User: A tyrosine sits on a strand of the acyl-CoA thioesterase from Chloroflexota, in the site this nanobody is modeled against. How does the binder engage it?

Target: MAKKDFRFHFRLRVRWPECDAQGIAFNGVYLTWAEVAYSEYCRHLGFRLYKAAELNAFDTVTVKITIEYKAPAFVDEMMEIFVRNVQMGNSSLTLEFELYRQDQEELIASIQGIYATYDNQLRKTYPVPNEVRKLFTHFERTGEVLVFPELAGIEWDKIAS

Starting binder: EVQLQESGGGLVQAGGSLRLSCAASGSISSMLRMGWYRQAPGKQREVVAVINAFGGTIYVDSVKGRFTISRDNAKNTVYLQMNSLKPEDTAVYYCNVPFKSRAGEGEWGKGTLVTVSS

Modelled complex:
């Protein structure tokens, strides 16, 4: 039911170093998974979140993460992590993440993240740019990923090596 | 290397308008974050406005509502539209292209003087 509310998911395997002695993922690992999921969501929308931050092109800071744990995640399980944008504020955006075992409908965890658009050099928040707002909201409304020619000149691969 | 050329400065009466331009040239293929800074006589250089590649803008409080930063990525050019100018806006205005780690030659323009008379 909740999976149908999302247009995007990706998969990740629960890894041994992420688990306790019983093979159950530590509660804190879910913060790392939310960060990965945010990055993968942005990648799906056509930009590399951490590279954009490194290049001073676009950045956010985490304001709040809320995690609800519903069932354990076990070592070596494949998780499906569903991501959507649910709200755009003036200088913030809210993402929801829902975690499931691969091909199962039982919710493992629910996470909400609030992020502020932020300039690290000036140490100030700023209004969400209109093109970013369109990119996220259009995808959530239609499933289509907009292409903005203004961003085409960013050489995402230049600093990958 | 990157070279920056500011233009559009000059003498204007209070309440007037000017538009500054900064063209970037050299080996950079896109401008990821660009900004305008100013230095008044006897004062430290301060940020005026910044625009990033995704269109995020930041202004110092004293210019909000009067100044507008914009960019044309195809021309690697940033603009500063300055309206309702005040004598306090008198300064040399510098264009800056942000660097990854630190300041260096070619990251700042030579500046353009804006003088606002009462």
């Amino acid at each position: 039911m909740a999976k149908k509310d999302f247009r995007f998911h990706f998969r990740l395997r629960v890894r041994w170093p992420e688990c306790d002695a019983q093979g159950i993922a530590f509660n804190g690992v879910y913060l790392t998974w939310a960060e990965v999921a945010y990055s993968e969501y942005c990648r799906h929308l056509g930009f590399r979140l951490y590279k954009a931050a490194e290049l001073n092109a676009f950045d956010t800071v985490t304001v709040k993460i809320t995690i609800e744990y519903k069932a354990p995640a076990f070592v070596d399980e494949m998780m499906e992590i569903f991501v959507r944008n649910v709200q755009m504020g003036n200088s913030s955006l809210t993402l929801e993440f829902e975690l499931y075992r691969q091909d199962q409908e039982e919710l493992i965890a629910s996470i909400q993240g609030i992020y502020a658009t932020y300039d690290n050099q000036l140490r100030k928040t700023y209004p969400v740019p209109n093109e970013v707002r369109k990119l996220f909201t259009h995808f959530e409304r239609t499933g289509e990923v907009l292409v903005f020619p203004e961003l085409a000149g960013i050489e995402w691969d230049k600093i990958a090596s | 290397e990157v070279q920056l050329q500011e233009s559009g400065g000059g003498l204007v009466q209070a309440g007037g308008s000017l538009r500054l331009s900064c063209a970037a040239s050299g080996s950079i293929s896109s401008m990821l974050r660009m900004g305008w800074y100013r230095q008044a006589p006897g004062k430290q250089r301060e940020v005026v406005a910044v625009i990033n590649a995704f269109g995020g803008t930041i202004y110092v409080d004293s210019v909000k509502g009067r100044f507008t930063i914009s960019r044309d990525n195809a021309k690697n050019t940033v603009y500063l539209q300055m309206n309702s100018l005040k004598p306090e806006d008198t300064a040399v205005y510098y264009c800056n292209v942000p660097f990854k780690s630190r300041a260096g030659e070619g990251e700042w323009g030579k500046g353009t003087l804006v003088t606002v008379s009462s």

Reply: All structures and binding effects here are computed, with no experimental test. Numbering is sequential along each chain and follows no antibody scheme.

That tyrosine, target Tyr126, hydrogen-bonds to binder Asn52 and lies against binder Ile58, both in CDR2. Nearby, binder Phe54 nestles among hydrophobic target residues, including Phe58, Val132 and Leu151. In CDR1, binder Arg33 forms a salt bridge with target Asp119.

User: What happens with threonine in place of the binder's Ser29, isoleucine in place of Leu32 and proline in place of Ala53?

Reply: Computed binding goes down sharply. Ser29 has no steady partner, while Leu32 rests on target Leu55 and Ala53 on target Ala57. The variant cannot be placed reliably. Proline may distort CDR2, but this step does not isolate it.

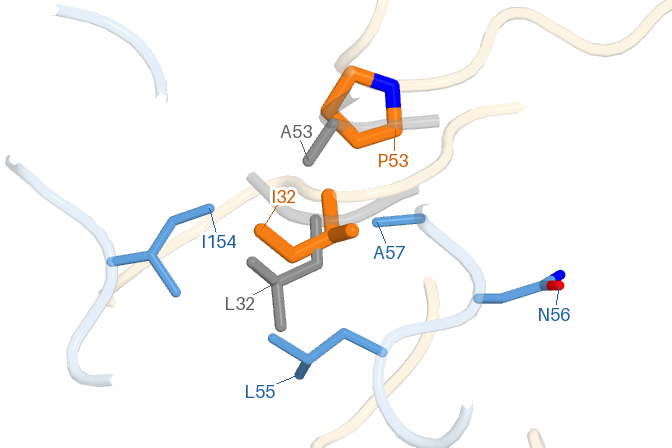
Proline in place of Ala53 and isoleucine in place of Leu32 near target Leu55 and Ala57, with old side chains gray, new ones orange and target residues blue. Throughout, dashed lines are the polar contacts of just the one model drawn; the text goes by what most predictions agree on, which may be fewer bonds.

User: And leucine in place of Ala53, with valine in place of Ile58?

Reply: Predicted affinity increases, making this the parent sequence, on which further swaps build. Leu53 keeps target Ala57 and reaches target Leu151 and Ile154, plausibly burying more hydrophobic surface. Val58 retains isoleucine's partners. Binder Phe54 also gains a backbone hydrogen bond to target Ala57, and binder Asp61 a salt bridge to target Lys124. Neither swap can be credited alone.

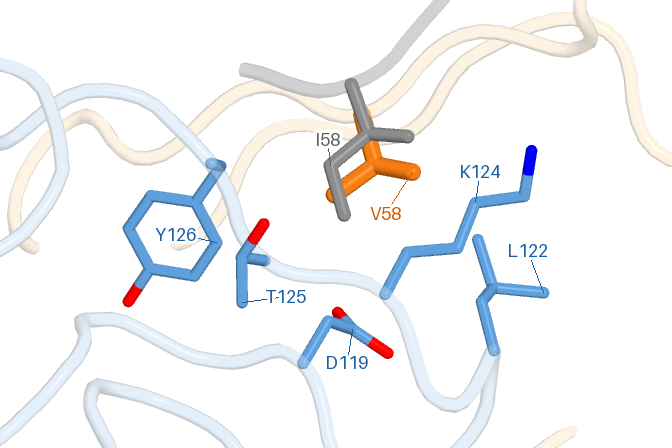
Valine in place of Ile58, beside target Asp119, Leu122, Lys124 and Tyr126.

User: What about leucine in place of Met31, threonine in place of Asn52 and leucine in place of Thr57?

Reply: Predicted affinity decreases greatly, so the parent sequence stands. Thr52 only grazes target Tyr126, without asparagine's hydrogen bond, and binder Phe54 loses target Ala57 while gaining target Pro129. Contacts at binder positions 31 and 57 are unchanged, so a loosened CDR2 is a reasonable inference.

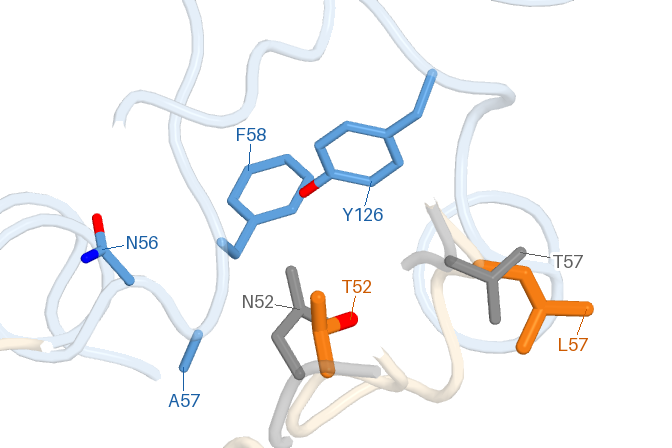
Threonine in place of Asn52 and leucine in place of Thr57, near target Ala57 and Tyr126.

User: Tyrosine in place of both Leu32 and Thr57, with histidine in place of Leu53?

Reply: Computed binding goes far down, and no dependable complex emerges. The parent's leucines meet nonpolar target residues, including Leu55 and Leu151, which may suit more polar rings poorly. Thr57 has little contact to lose.

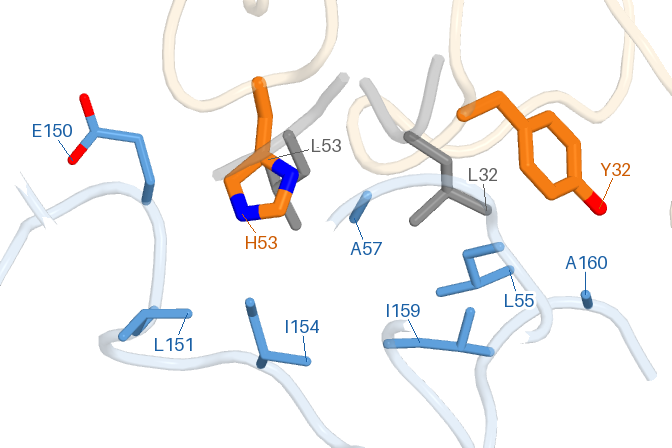
Tyrosine in place of Leu32 and histidine in place of Leu53, near target Leu55, Leu151 and Ile154.

User: Alanine in place of Leu53, with valine in place of Gly56?

Reply: This step brings a large decrease in predicted affinity. Alanine probably gives up leucine's reach to target Leu151 and Ile154. Gly56 skims target Tyr126 and Pro129, but the variant's placement is too uncertain to show what valine does there.

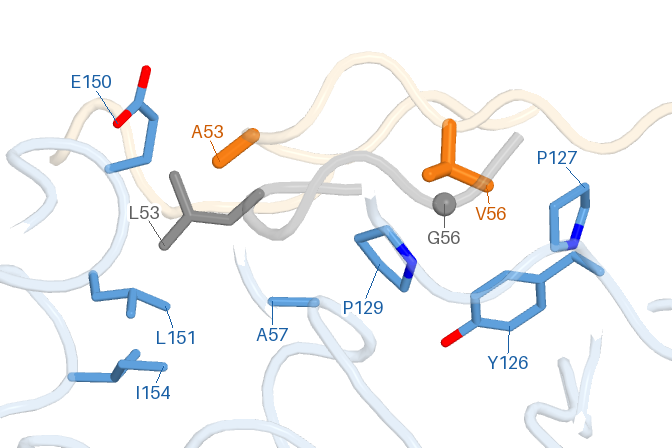
Alanine in place of Leu53 and valine in place of Gly56, near target Tyr126, Pro129 and Leu151.

User: Proline in place of both Asn52 and Ala103?

Reply: Computed binding drops steeply, with no trustworthy arrangement. Proline cannot reproduce Asn52's hydrogen bond to target Tyr126. In CDR3, Ala103's contact with target Gln121 is also at stake.

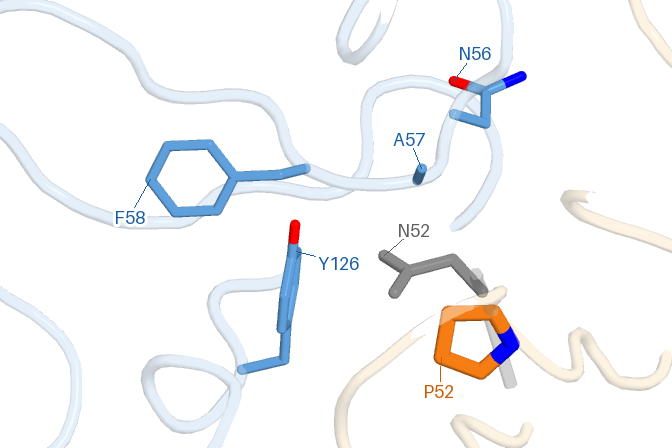
Proline in place of Asn52, near target Ala57 and Tyr126.

User: How about phenylalanine in place of Leu53, isoleucine in place of Phe54 and histidine in place of Ala103?

Reply: Predicted affinity decreases heavily, and the new contacts are unresolved. Leu53 and Phe54 cover the hydrophobic patch around target Leu151. Their replacements are hydrophobic too, so shape may matter, although His103 could also contribute.

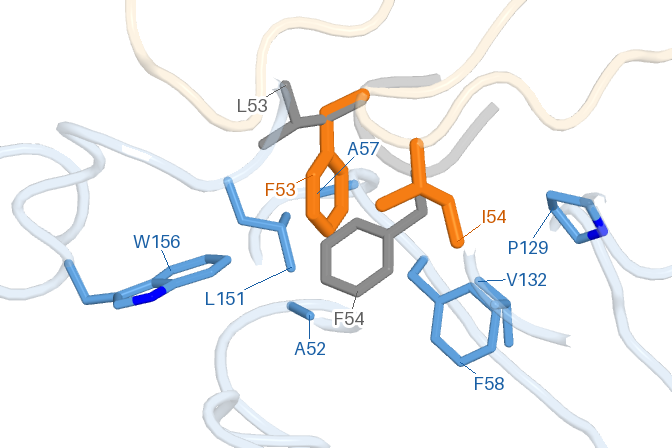
Isoleucine in place of Phe54 and phenylalanine in place of Leu53, overlaid on the parent's pose near target Phe58 and Leu151.

User: Lysine in place of Val50, tryptophan in place of Phe54 and leucine in place of Gly56?

Reply: Computed binding goes down a long way, leaving no credible fit. Lysine brings charge where Val50 meets target Leu122, and tryptophan may be too bulky for Phe54's niche. Leucine's share is unknown.

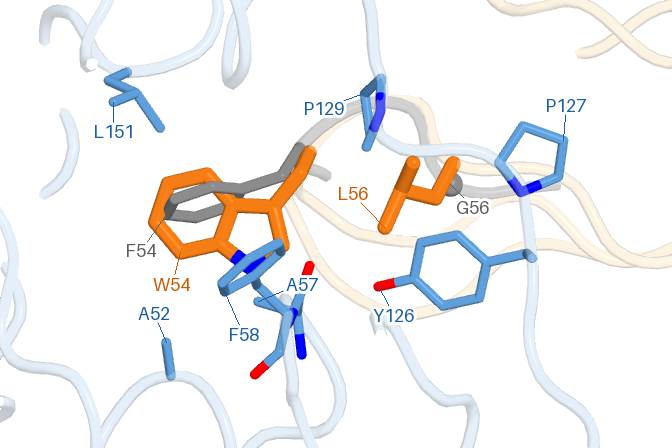
Tryptophan in place of Phe54 and leucine in place of Gly56, overlaid on the parent's pose near target Phe58 and Tyr126.

User: Lysine in place of both Thr57 and Pro98, with proline in place of Ala103?

Reply: Computed binding goes up, and all three swaps join the parent sequence. Lys57 brushes target Tyr126 and Pro127 just as threonine does. In CDR3, position 98 has no steady partner either way, and Pro103 trades target Gln121 for a faint touch on target Ser161. These contacts do not explain the gain.

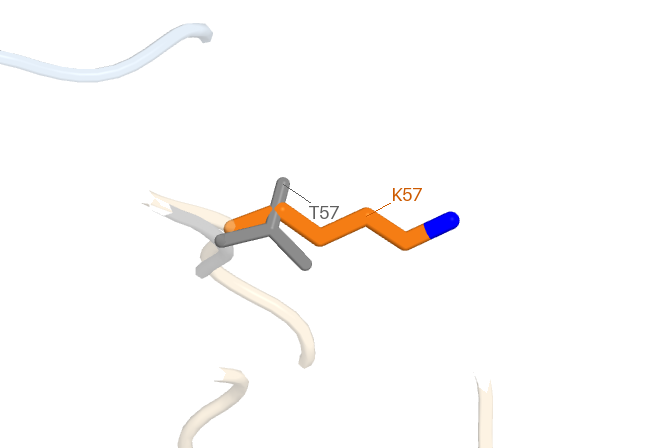
Lysine in place of Thr57, with no target residue close enough to draw.

User: Proline in place of Arg33, serine in place of Tyr59 and tyrosine in place of Arg102?

Reply: Predicted affinity decreases sharply, and the binder has no clear placement. Proline cannot supply Arg33's salt bridge to target Asp119 or its hydrogen bond to target Gln121. That seems the likeliest cost, since Tyr59 and Arg102 make little or no contact.

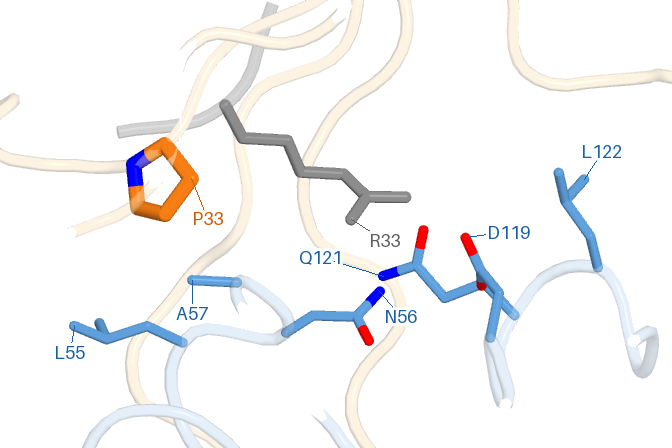
Proline in place of Arg33, near target Asn56, Asp119 and Gln121.

User: Glutamine in place of Phe54, with lysine in place of Val58?

Reply: A large fall in computed binding follows, without a reliable structure. Glutamine is polar where Phe54 has hydrophobic neighbors, and lysine puts positive charge where Val58 meets target Leu122 and Lys124. Either could be responsible.

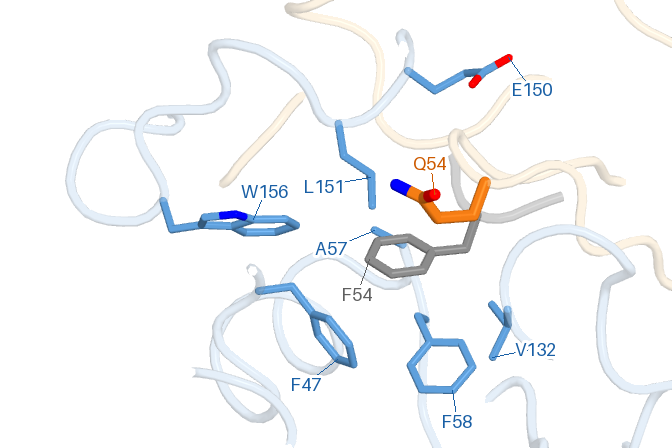
Glutamine in place of Phe54, overlaid on the parent's pose near target Phe58, Val132 and Leu151.

User: Methionine in place of both Gly56 and Lys98, with arginine in place of Lys100?

Reply: Predicted affinity decreases greatly. None of the original residues makes more than glancing contact, Lys100's being around target Ile154. With the variant's position uncertain, the contacts offer no explanation.

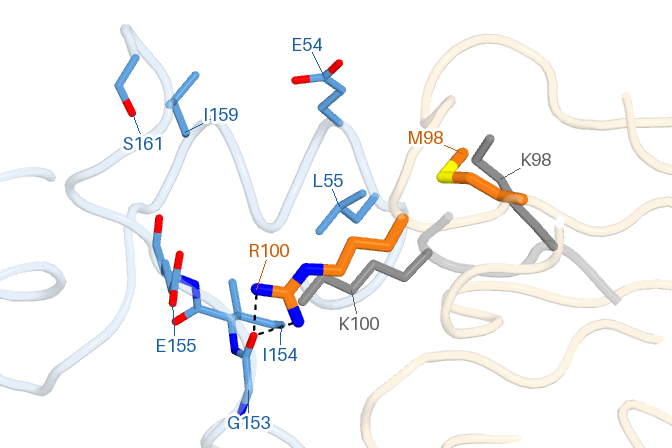
Arginine in place of Lys100 and methionine in place of Lys98, near target Leu55, Ile154 and Glu155.

User: What of serine in place of Arg33, isoleucine in place of Leu53 and proline in place of Gly56?

Reply: Computed binding goes down steeply, with no convincing complex. Serine is short and uncharged, so it cannot form Arg33's salt bridge. The other swaps may reshape CDR2, where Leu53 now lies against target Ala57, Glu150 and Leu151.

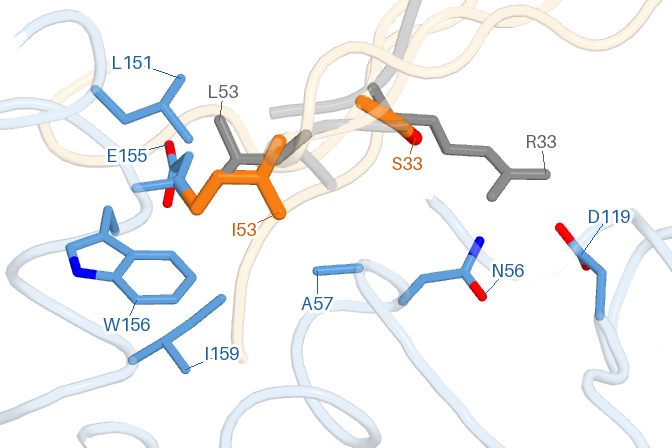
Isoleucine in place of Leu53 and serine in place of Arg33, near target Ala57, Asp119 and Leu151.

User: Asparagine in place of Arg33, with threonine in place of Pro103?

Reply: The decrease in predicted affinity is large, and the interface is unresolved. Asparagine can hydrogen-bond but lacks the charge to pair with target Asp119. Pro103 hardly meets the target, though replacing it could loosen CDR3.

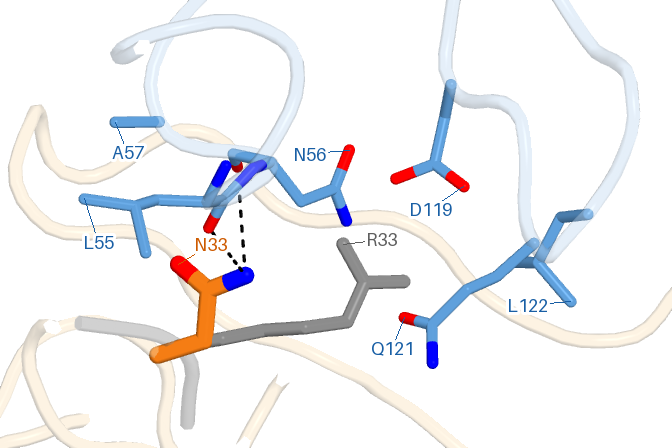
Asparagine in place of Arg33, near target Asn56, Asp119 and Gln121.

User: Glutamate in place of Val58, with aspartate in place of Lys98?

Reply: Computed binding falls far below the parent's, with no dependable placement. Val58 sits against target Asp119, which might repel glutamate. Lys98 has no steady partner, but reversing its charge may also matter at a site rich in acidic residues.

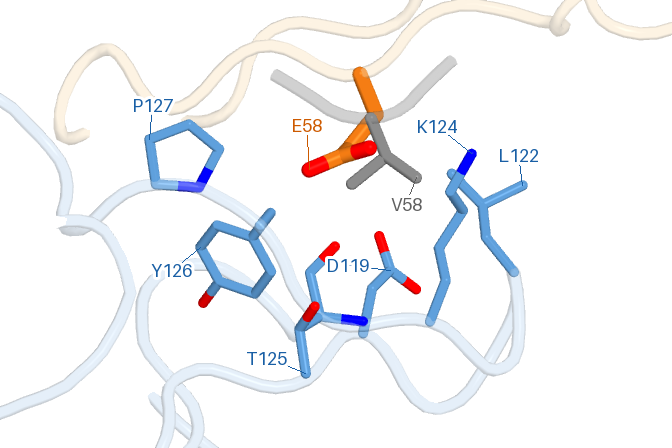
Glutamate in place of Val58, near target Asp119, Leu122 and Tyr126.

User: Lysine in place of Arg33, with glycine in place of Ser101?

Reply: Predicted affinity decreases sharply. Lys33 keeps the salt bridge to target Asp119 and the hydrogen bond to target Gln121, but loses arginine's snug fit against that glutamine. Gly101 gives up a light touch on target Ala160. Poorer packing or a floppier CDR3 could contribute, though these small changes hardly explain so large a loss.

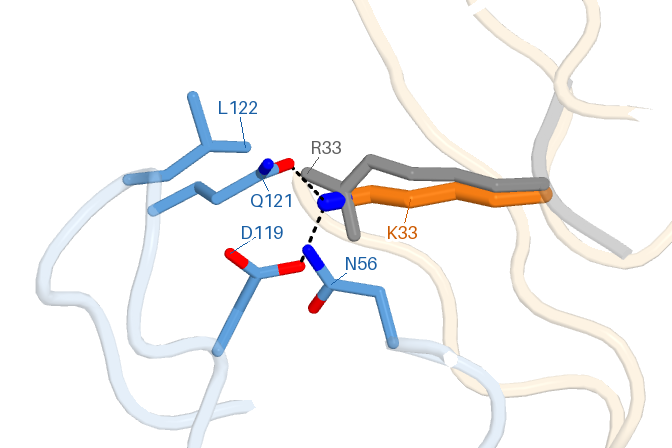
Lysine in place of Arg33, near target Asp119 and Gln121.

User: Proline in place of Gly56, leucine in place of Lys57 and arginine in place of Lys98?

Reply: Computed binding goes down heavily, and no clear pose results. The original residues contact the target lightly at most. Proline may restrict the CDR2 backbone, but the contacts leave the cause open.

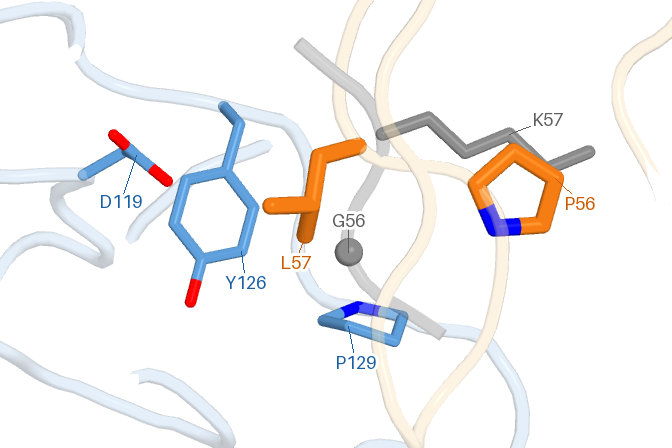
Leucine in place of Lys57 and proline in place of Gly56, near target Tyr126 and Pro129.

User: Lysine in place of Asn52, valine in place of Gly56 and asparagine in place of Arg102?

Reply: Predicted affinity increases, and this becomes the parent sequence. The binder shifts. Lys52 loses asparagine's hydrogen bond to target Tyr126 but lies against that residue, hydrogen-bonds to the backbone of target Asn56 and takes over the salt bridge to target Asp119 from binder Arg33. Val56 settles against target Tyr126 and Pro129, which glycine only skims, while Asn102 brushes target Glu155 and Lys158.

Binder Arg33 gains a hydrogen bond to target Asn56 and trades packing against target Gln121 for target Ala57. Binder Leu32 gains target Ile154, and binder Val50 leaves target Leu122. Val56 also appears in a losing step alongside Ala53, so its value may depend on its neighbors.

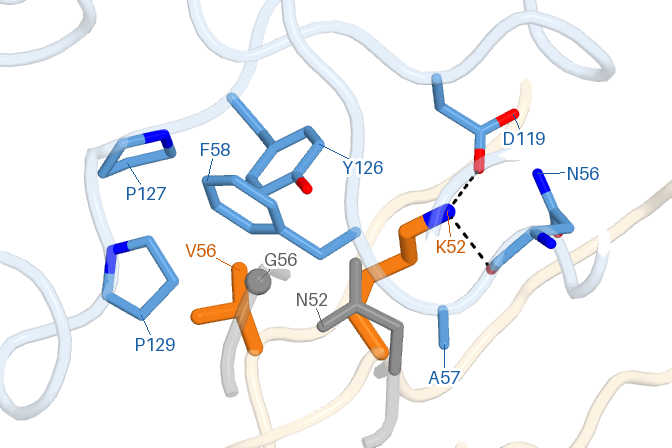
Lysine in place of Asn52 and valine in place of Gly56, near target Asp119, Tyr126 and Pro129.

User: Which design comes out best overall?

Reply: This latest one, with computed binding far above the start and a confidently modeled interface. It carries Lys52, Leu53, Val56, Lys57, Val58, Lys98, Asn102 and Pro103.

Final binder: EVQLQESGGGLVQAGGSLRLSCAASGSISSMLRMGWYRQAPGKQREVVAVIKLFGVKVYVDSVKGRFTISRDNAKNTVYLQMNSLKPEDTAVYYCNVKFKSNPGEGEWGKGTLVTVSS

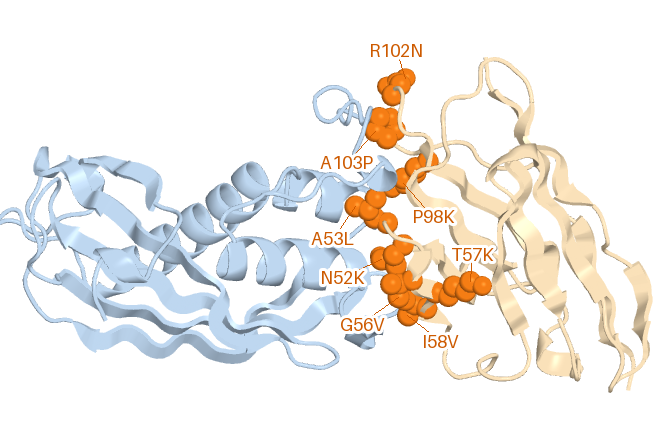
The final complex, with the target pale blue, the binder pale orange and side chains that differ from the start as orange spheres.

User: So what does this target want from a binder?

Reply: The predictions favor a largely hydrophobic CDR2: leucine at 53 against target Ala57, phenylalanine at 54 among target Val132, Phe148 and Leu151, and valines at 56 and 58 against target Tyr126. They also favor a positive partner for target Asp119, here binder Lys52, with binder Arg33 hydrogen-bonding to target Asn56 and Gln121.

Around that core, binder Asp61 pairs with target Lys124. In the final pose CDR3 engages too: Lys98 hydrogen-bonds to the backbone of target Leu55, Pro103 rests on that leucine, and Lys100 bonds to the target backbone around Glu150.

The predictions disfavor variants that replace Arg33 or Phe54, put charge at binder positions 50 or 58, or put proline at 52, 53 or 56. Every step combines swaps, so these preferences are inferred from the combinations.